# Recognition of dihydrofolate reductase by a helical minibinder

A phenylalanine on one helix of dihydrofolate reductase lay at the heart of this site, met by side chains from both the first and second helices of a 71-residue minibinder. Beside it ran a hydrophobic patch, bordered by charged and polar residues.

Target sequence: MLSIIVAMAANRVIGKENDLPWHLPADFKYFKAKTVGKPCVMARKTFESLGGALKNRPNIVLTRDESYRAEGAIVVHTIEDALKQAEIHRGDAEEVMILGGATFYEAILPQVDRMYITLIHEEFDGDTRFPEFDPNDWVEVWREDHEPDEKNKHQYSFTLLERR

Starting binder sequence: MKKYDIDDVFDLFKDLYEDFKSTKKGRKKSKLRRARRLKNKFLFDIAAFSEDGKVDEETLKEYLELFKKIV

Computed backbone of the complex, before any changes:
């Protein structure tokens, strides 16, 4: 099973200047809960914006740069090899997690079975957006709505979409 | 062992990064990029090591010292 995990604004912004335009501690905790113990596949720019390899989960980094080396990660140069390496390192995990960025989301989306989407219910300025997708191809099977609180200053929802 | 709410730890590293941005070093693009990546790395590491939404004082001190040393 191949899954996307992403946090996006109301205008589908997912990044600005290689960072998130919001601070949402609840999403950091949610991200950990959904990715620990699962193969995580990401483009080089995403790997670098995370600050390096994520602990307690296999890291697979996609780049066209054949000389690129990443401590704590498996470097691959095609999507086919990325998915092959993810399957090799899957173990007992129920799914492989796609972490982005935008170009990789767009390329892989036709093969994805599930999407973990955190919706931040505000518009943000940004330079990177999640690709458009046909909502008729997807069923929202789970949703959890959250109001702002002392540490999370935005209204947000955790959602899970499954392909029809 | 003293334990800290992970949300307070997240705010601490966000604040350390924002403080760095206002310094002369933080105005250099390459230094700012390094500090941002280090902040993100530490937030993800701390989340991975946390239990029940709490972070050990020893873990927090280790990452805090490392942030100050590298930045």
């Amino acid at each position: 099973m191949l899954s996307i995990i992403v946090a996006m604004a109301a205008n589908r912004v997912i990044g600005k200047e290689n960072d998130l335009p919001w601070h949402l501690p609840a999403d950091f905790k949610y991200f950990k809960a959904k990715t620990v113990g699962k193969p995580c596949v990401m483009a080089r720019k995403t790997f670098e914006s995370l600050g390096g390899a994520l602990k307690n989960r296999p890291n697979i980094v996609l780049t066209r740069d054949e000389s690129y080396r990443a401590e704590g990660a498996i470097v691959v140069h095609t999507i086919e090899d990325a998915l092959k390496q993810a399957e090799i390192h899957r173990g007992d995990a129920e799914e492989v997690m796609i972490l982005g960025g935008a170009t990789f989301y767009e390329a892989i989306l036709p093969q994805v079975d599930r999407m973990y989407i955190t919706l931040i219910h505000e518009e943000f300025d940004g330079d990177t957006r999640f690709p458009e997708f046909d909502p008729n191809d997807w069923v929202e099977v789970w949703r959890e709505d959250h109001e702002p609180d002392e540490k999370n200053k935005h209204q947000y929802s955790f959602t899970l979409l499954e392909r029809r | 062992m003293k334990k800290y709410d992970i949300d307070d730890v997240f705010d601490l590293f966000k604040d350390l990064y924002e403080d760095f941005k206002s310094t002369k070093k933080g105005r250099k693009k390459s230094k700012l990029r390094r500090a941002r990546r280090l902040k993100n790395k530490f937030l993800f590491d701390i989340a991975a090591f946390s239990e029940d939404g709490k972070v050990d004082e020893e873990t927090l001190k280790e990452y805090l010292e490392l942030f100050k040393k590298i930045v």

Every structure and every effect on binding described here was computed rather than measured. Each round made one replacement in the binder and compared the result with the template, meaning the best design up to that point.

## Round 1: Glutamine in place of Phe44

Glutamine in place of Phe44 gave a predicted loss. From the binder's second helix, the phenylalanine had rested against the target's Phe28, Phe31, Leu50 and Leu54. The variant could not be placed with confidence, but a flexible, polar amide was presumably a poor match for that hydrophobic patch.

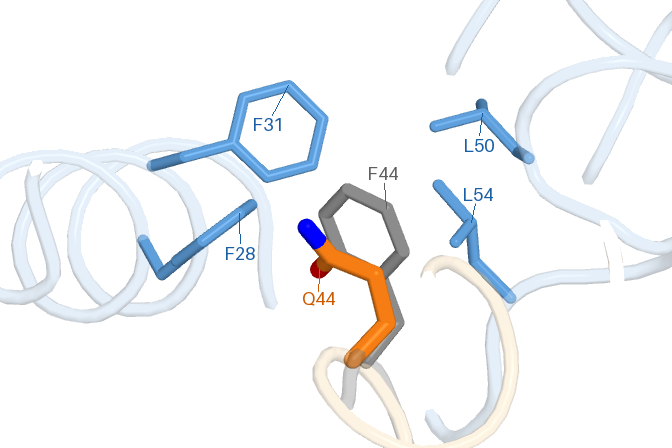
Glutamine (orange) in place of Phe44 (gray), with target residues Phe28, Phe31, Leu50 and Leu54 (blue). Each close-up shows one of several predicted models, with close polar atoms joined by dashes; the description keeps to bonds found in a majority of the models.

## Round 2: Tryptophan in place of Phe10

A loss was predicted for tryptophan in place of Phe10. The original ring, on the first helix, had lain against the target's Pro25 and Phe28. No reliable binding arrangement emerged for the variant, perhaps because the larger indole did not fit there.

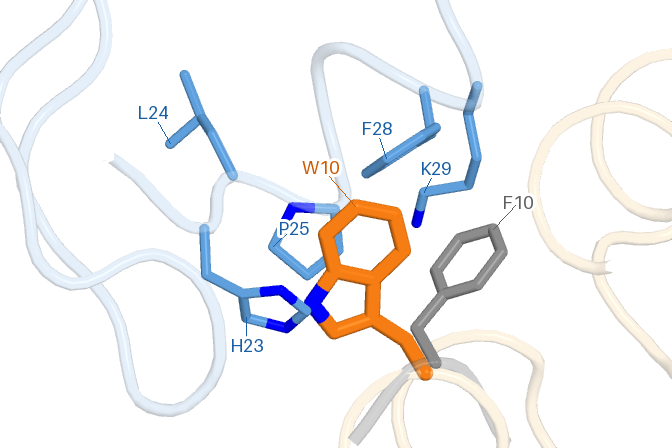
Tryptophan in place of Phe10, overlaid on the template's pose, with target His23, Leu24, Pro25, Phe28 and Lys29.

## Round 3: Valine in place of Phe44

Valine in place of Phe44 brought a predicted loss and left the binder's placement uncertain. Valine is nonpolar, but short and branched, and probably could not span the target's patch from Phe28 to Leu54 as the ring had. Hydrophobicity alone seemed insufficient.

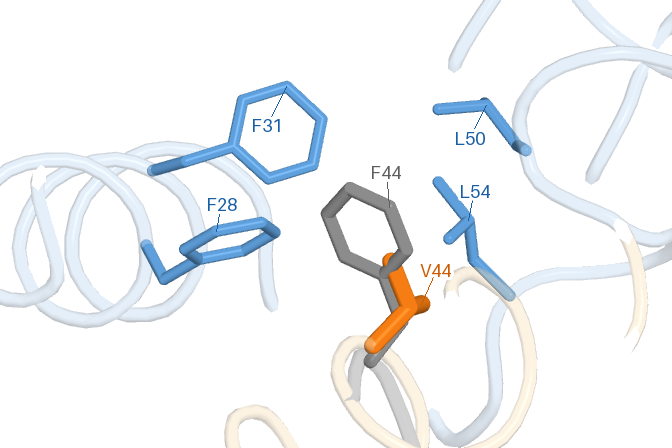
Valine in place of Phe44, overlaid on the template's pose, with target Phe28, Phe31, Leu50 and Leu54.

## Round 4: Glutamate in place of Ala47

With glutamate in place of Ala47, predicted binding was essentially unchanged, and the template was kept. The alanine, late in the second helix, had made a backbone hydrogen bond to the target's Lys32. Glutamate preserved it, leaned against target Lys29 and Lys32, and formed a salt bridge with the latter. Exposed ion pairs compete with water, which may explain why the added contacts earned nothing.

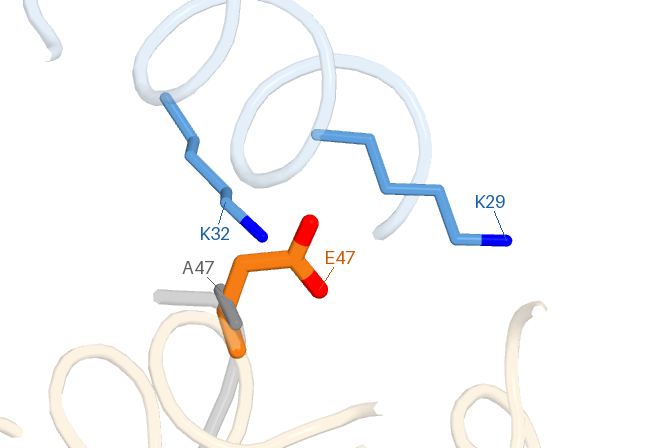
Glutamate in place of Ala47, with target Lys29 and Lys32.

## Round 5: Tyrosine in place of Phe10

Tyrosine in place of Phe10 led to a predicted loss. Whereas phenylalanine had settled on the target's Pro25 and Phe28, the variant yielded no trustworthy model of the complex. Together with the tryptophan result, this suggested little tolerance for extra bulk or polarity here.

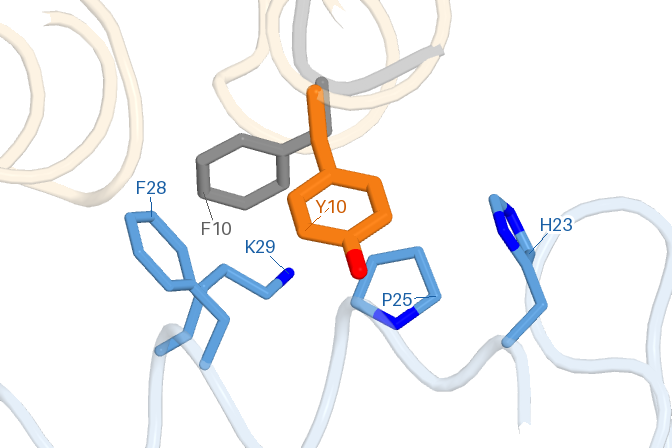
Tyrosine in place of Phe10, with target His23, Pro25, Phe28 and Lys29.

## Round 6: Isoleucine in place of Arg37

Isoleucine in place of Arg37 was predicted to be neutral and was not carried forward. The arginine, on the second helix, had engaged the target's Glu48 through packing, a salt bridge and a hydrogen bond to its backbone. Isoleucine touched target Ser49 instead. Nearby hydrogen bonds to target Ser49 and Leu50 disappeared, while the backbone of binder Ala48 found one to target Asn56. The arginine's contacts thus appeared dispensable.

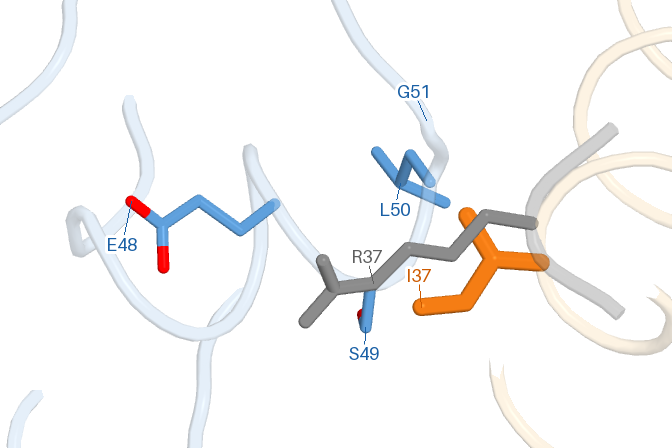
Isoleucine in place of Arg37, with target Glu48, Ser49, Leu50 and Gly51.

## Round 7: Asparagine in place of Leu43

Asparagine in place of Leu43 produced a large predicted gain, and the variant became the template. Both side chains reached from the second helix to the target's Phe28. Elsewhere, binder Arg36 now met target Asn18 and hydrogen-bonded to its backbone, binder Arg37 touched target Ser49, and binder Lys41 no longer sat near the like charge of target Lys55. Binder Phe44 lost touch with target Leu54, and binder Ala47 lost its hydrogen bond to target Lys32. The smaller, polar side chain may have let the helix settle differently, though the contacts did not clearly explain so large an effect.

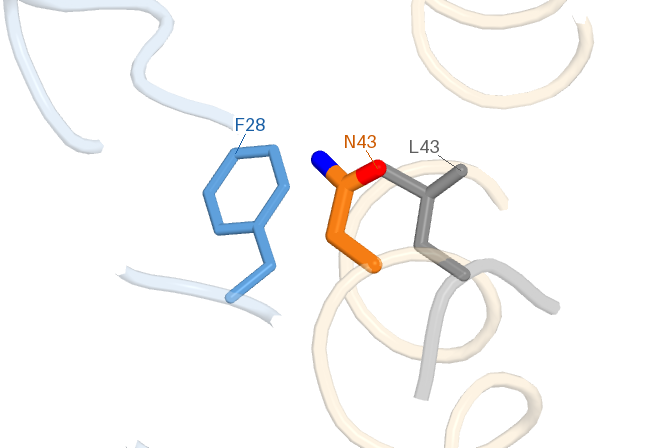
Asparagine in place of Leu43, with target Phe28.

## Round 8: Proline in place of Ala47

A large predicted loss followed when proline stood in place of Ala47. In the new template, alanine had rested against the target's Lys32; with proline, no dependable complex was obtained. Proline lacks the backbone amide hydrogen that a helix uses for bonding, so it may have distorted this stretch.

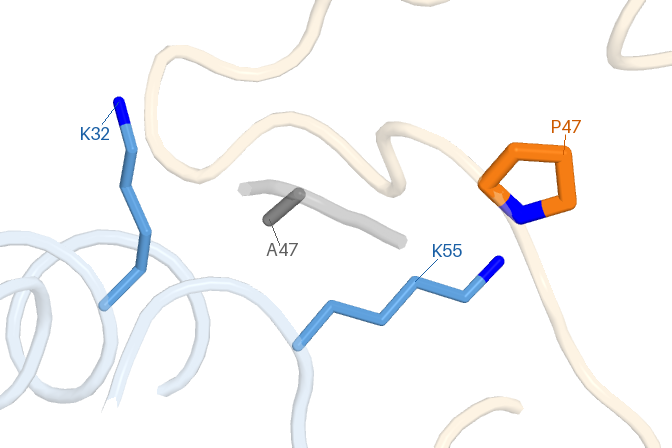
Proline in place of Ala47, overlaid on the template's pose, with target Lys32 and Lys55.

## Round 9: Tyrosine in place of Lys39

Tyrosine in place of Lys39 incurred a large predicted loss. The lysine, on the second helix, had formed a salt bridge with the target's Asp19, whereas tyrosine hydrogen-bonded to target His23. The binder's Asp11 and Asn40 lost their hydrogen bonds to His23 and Asp19, respectively. Binder Tyr17 picked up contact with Asp19, but a neutral partner apparently could not make up for the missing positive charge and the disturbed network.

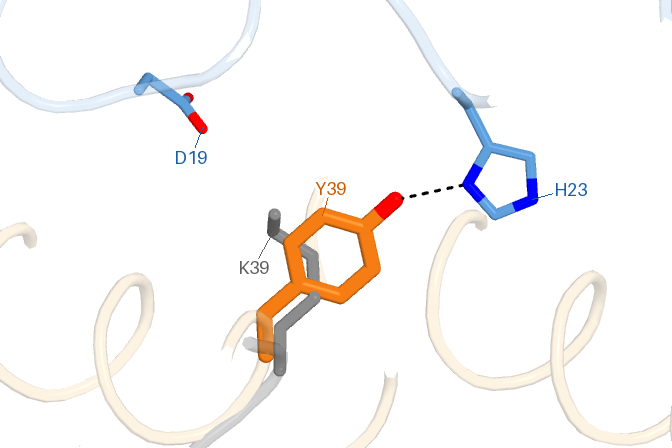
Tyrosine in place of Lys39, with target Asp19 and His23.

## Round 10: Glycine in place of Asp11

For glycine in place of Asp11, the prediction was a loss. The aspartate had tied the first helix to the target through a hydrogen bond with His23 and a salt bridge with Lys151, while glycine only grazed His23. Removing those links probably accounted for the result, and glycine may also have loosened the helix.

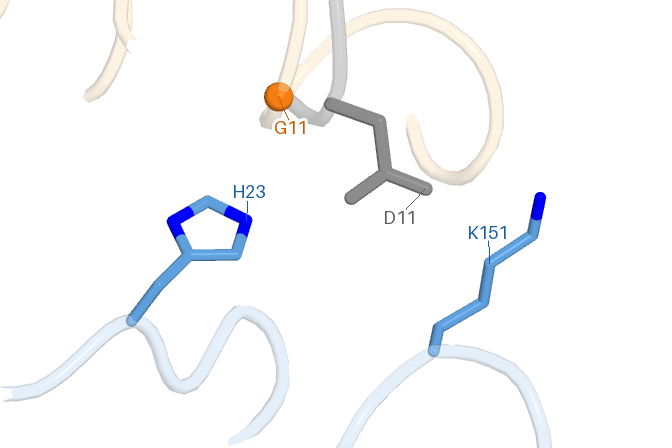
Glycine in place of Asp11, with target His23 and Lys151.

## Round 11: Threonine in place of Ala48

Threonine in place of Ala48 gave a predicted gain and joined Asn43 in the template. Near the end of the second helix, alanine had only brushed the target. Threonine nestled against target Lys55 and Asn56 and hydrogen-bonded to Arg57, plausibly because its methyl and hydroxyl groups supplied both reach and a polar partner for this loop. Binder Phe44 also regained contact with target Leu54, although hydrogen bonds to target Asp19 and Ala53 were lost.

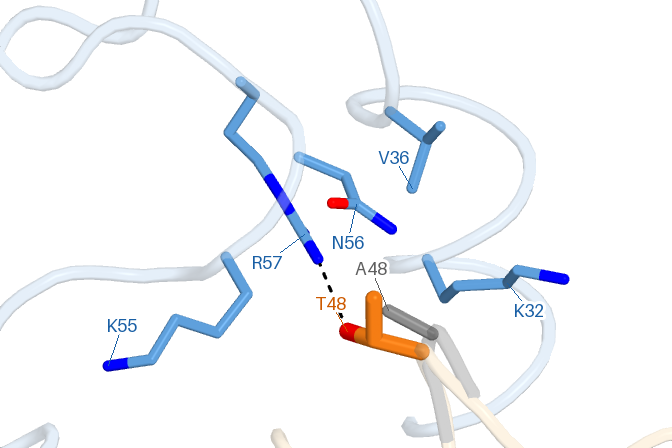
Threonine in place of Ala48, with target Lys32, Val36, Lys55, Asn56 and Arg57.

## Round 12: Tyrosine in place of Phe44

A gain was predicted for tyrosine in place of Phe44, and this replacement entered the template too. Tyrosine kept the aromatic ring that glutamine and valine had lacked, covering the target's Phe28, Phe31, Leu50 and Leu54 as before. Binder Asn40 recovered a hydrogen bond to target Asp19. The new hydroxyl had no evident partner on the target, so the source of the gain remained unclear.

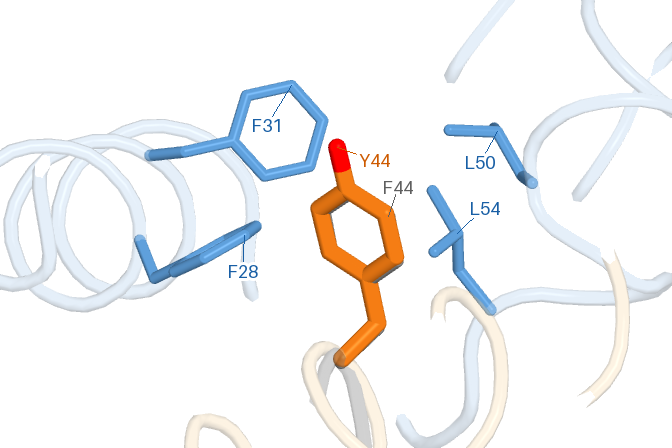
Tyrosine in place of Phe44, with target Phe28, Phe31, Leu50 and Leu54.

## Round 13: Proline in place of Ala47

Tried on the updated template, proline in place of Ala47 again gave a large predicted loss. Alanine had by now come to lie against the target's Phe28. Proline instead met target Lys29 and Lys32, with a backbone hydrogen bond to the latter. On the first helix, binder Asp8 lost its salt bridge to target Lys151 and binder Asp11 its hydrogen bond to target His23, suggesting that a local distortion had spread across the interface.

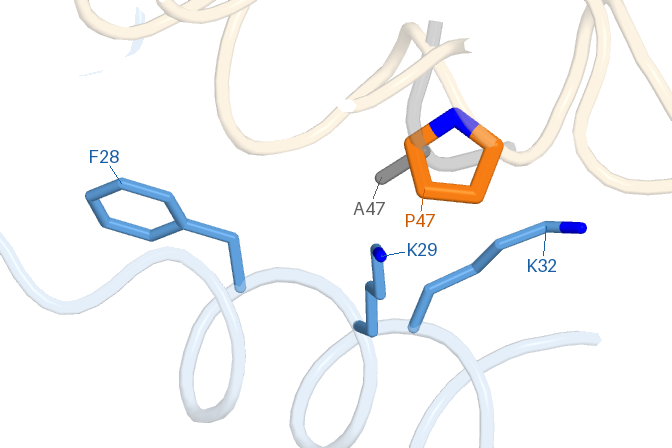
Proline in place of Ala47, with target Phe28, Lys29 and Lys32.

## Round 14: Asparagine in place of Lys14

Asparagine in place of Lys14 resulted in a predicted loss. Both residues touched the target's His23 from the first helix. Binder Arg36 shifted its hydrogen bond from the backbone of target Glu17 to that of Asn18, and binder Asn40 let go of target Asp19. These small changes offered no firm explanation; asparagine's weaker preference for helices may have contributed.

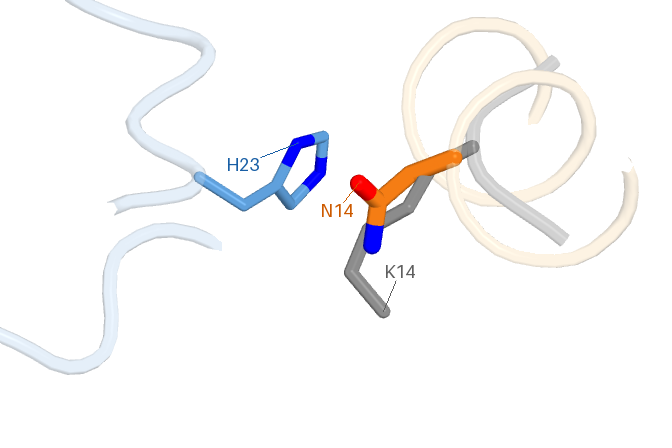
Asparagine in place of Lys14, with target His23.

## Round 15: Glutamate in place of Asp45

Glutamate in place of Asp45 left predicted binding about level, so aspartate stayed. From the second helix, it had made only glancing contact with the target's Lys55. The longer glutamate lay against that lysine and hydrogen-bonded to its backbone. Among other shifts, binder Asn40 lost its contacts with target Asp19 and Leu50, so the changes may have cancelled.

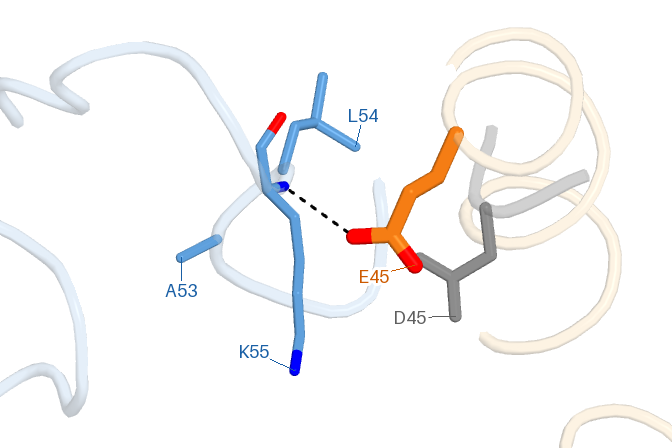
Glutamate in place of Asp45, with target Ala53, Leu54 and Lys55.

## Round 16: Valine in place of Phe10

With valine in place of Phe10, the predicted loss was large. Valine still touched the target's Pro25 and Phe28, but presumably covered them less fully. The second helix also traded hydrogen bonds to target Glu17 and Asp19 for others to Ala53 and Lys55. Since both larger and smaller residues had fared worse, phenylalanine seemed closely matched to this surface.

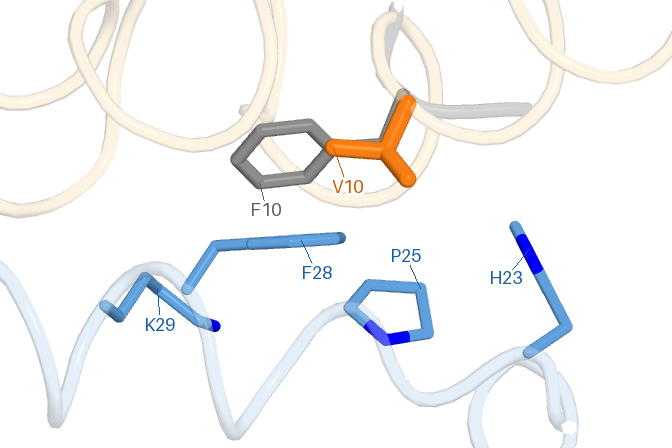
Valine in place of Phe10, with target His23, Pro25, Phe28 and Lys29.

## Round 17: Aspartate in place of Asn40

Aspartate in place of Asn40 caused a large predicted loss. The asparagine, on the second helix, had hydrogen-bonded to the target's Asp19 and Ser49 backbone while touching Leu50. Aspartate has nearly the same shape, but its carboxylate cannot donate hydrogen bonds. It lost those contacts and set a negative charge beside Asp19. Repulsion was the likely cause, and the binder's Arg36, Lys39 and Lys41 also lost their links to target Glu17, Asp19 and Leu50, respectively.

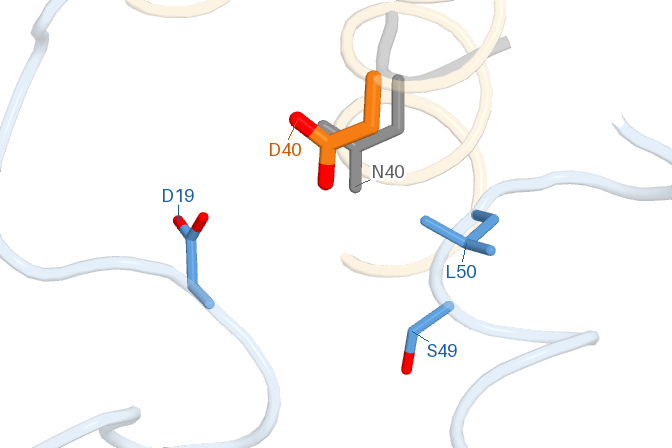
Aspartate in place of Asn40, with target Asp19, Ser49 and Leu50.

## The resulting design

The best design was the template from round 12, with asparagine in place of Leu43, tyrosine in place of Phe44 and threonine in place of Ala48. It showed a large predicted gain over the start, and its interface was modelled with confidence.

Final binder sequence: MKKYDIDDVFDLFKDLYEDFKSTKKGRKKSKLRRARRLKNKFNYDIATFSEDGKVDEETLKEYLELFKKIV

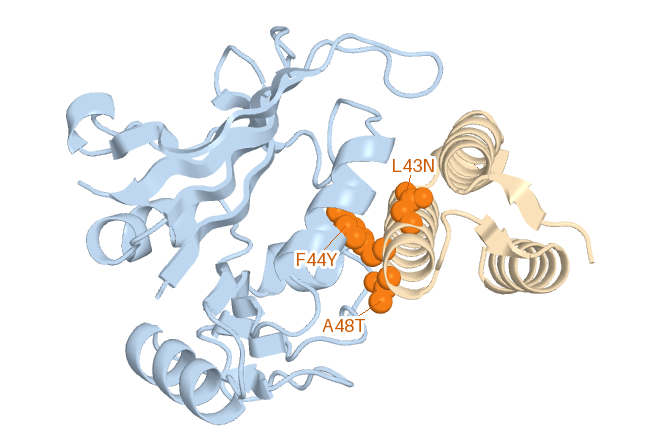
The whole final complex, with the target pale blue, the binder pale orange and the side chains that differ from the start as orange spheres.

## What this target wanted from a binder

The predictions favored two aromatic anchors around the target's Phe28. Binder position 10 preferred phenylalanine to tryptophan, tyrosine or valine. Position 44 called for a ring over the hydrophobic patch, with tyrosine the best of those tried. Compact polar residues were favored nearby: asparagine at 43, against target Phe28, and threonine at 48, reaching target Arg57.

Around this core, the predictions favored complementary polar groups. The binder's positive Lys39 and hydrogen-bonding Asn40 served the target's Asp19, its acidic Asp11 served target His23 and Lys151, and lysine was preferred to asparagine at 14. The replacements at binder positions 37 and 45, and glutamate at 47, made little difference despite altering contacts. The changes to avoid, by these predictions, were removing either anchor ring, stripping the charge from 11 or 39, facing target Asp19 with an acid, and putting proline at 47.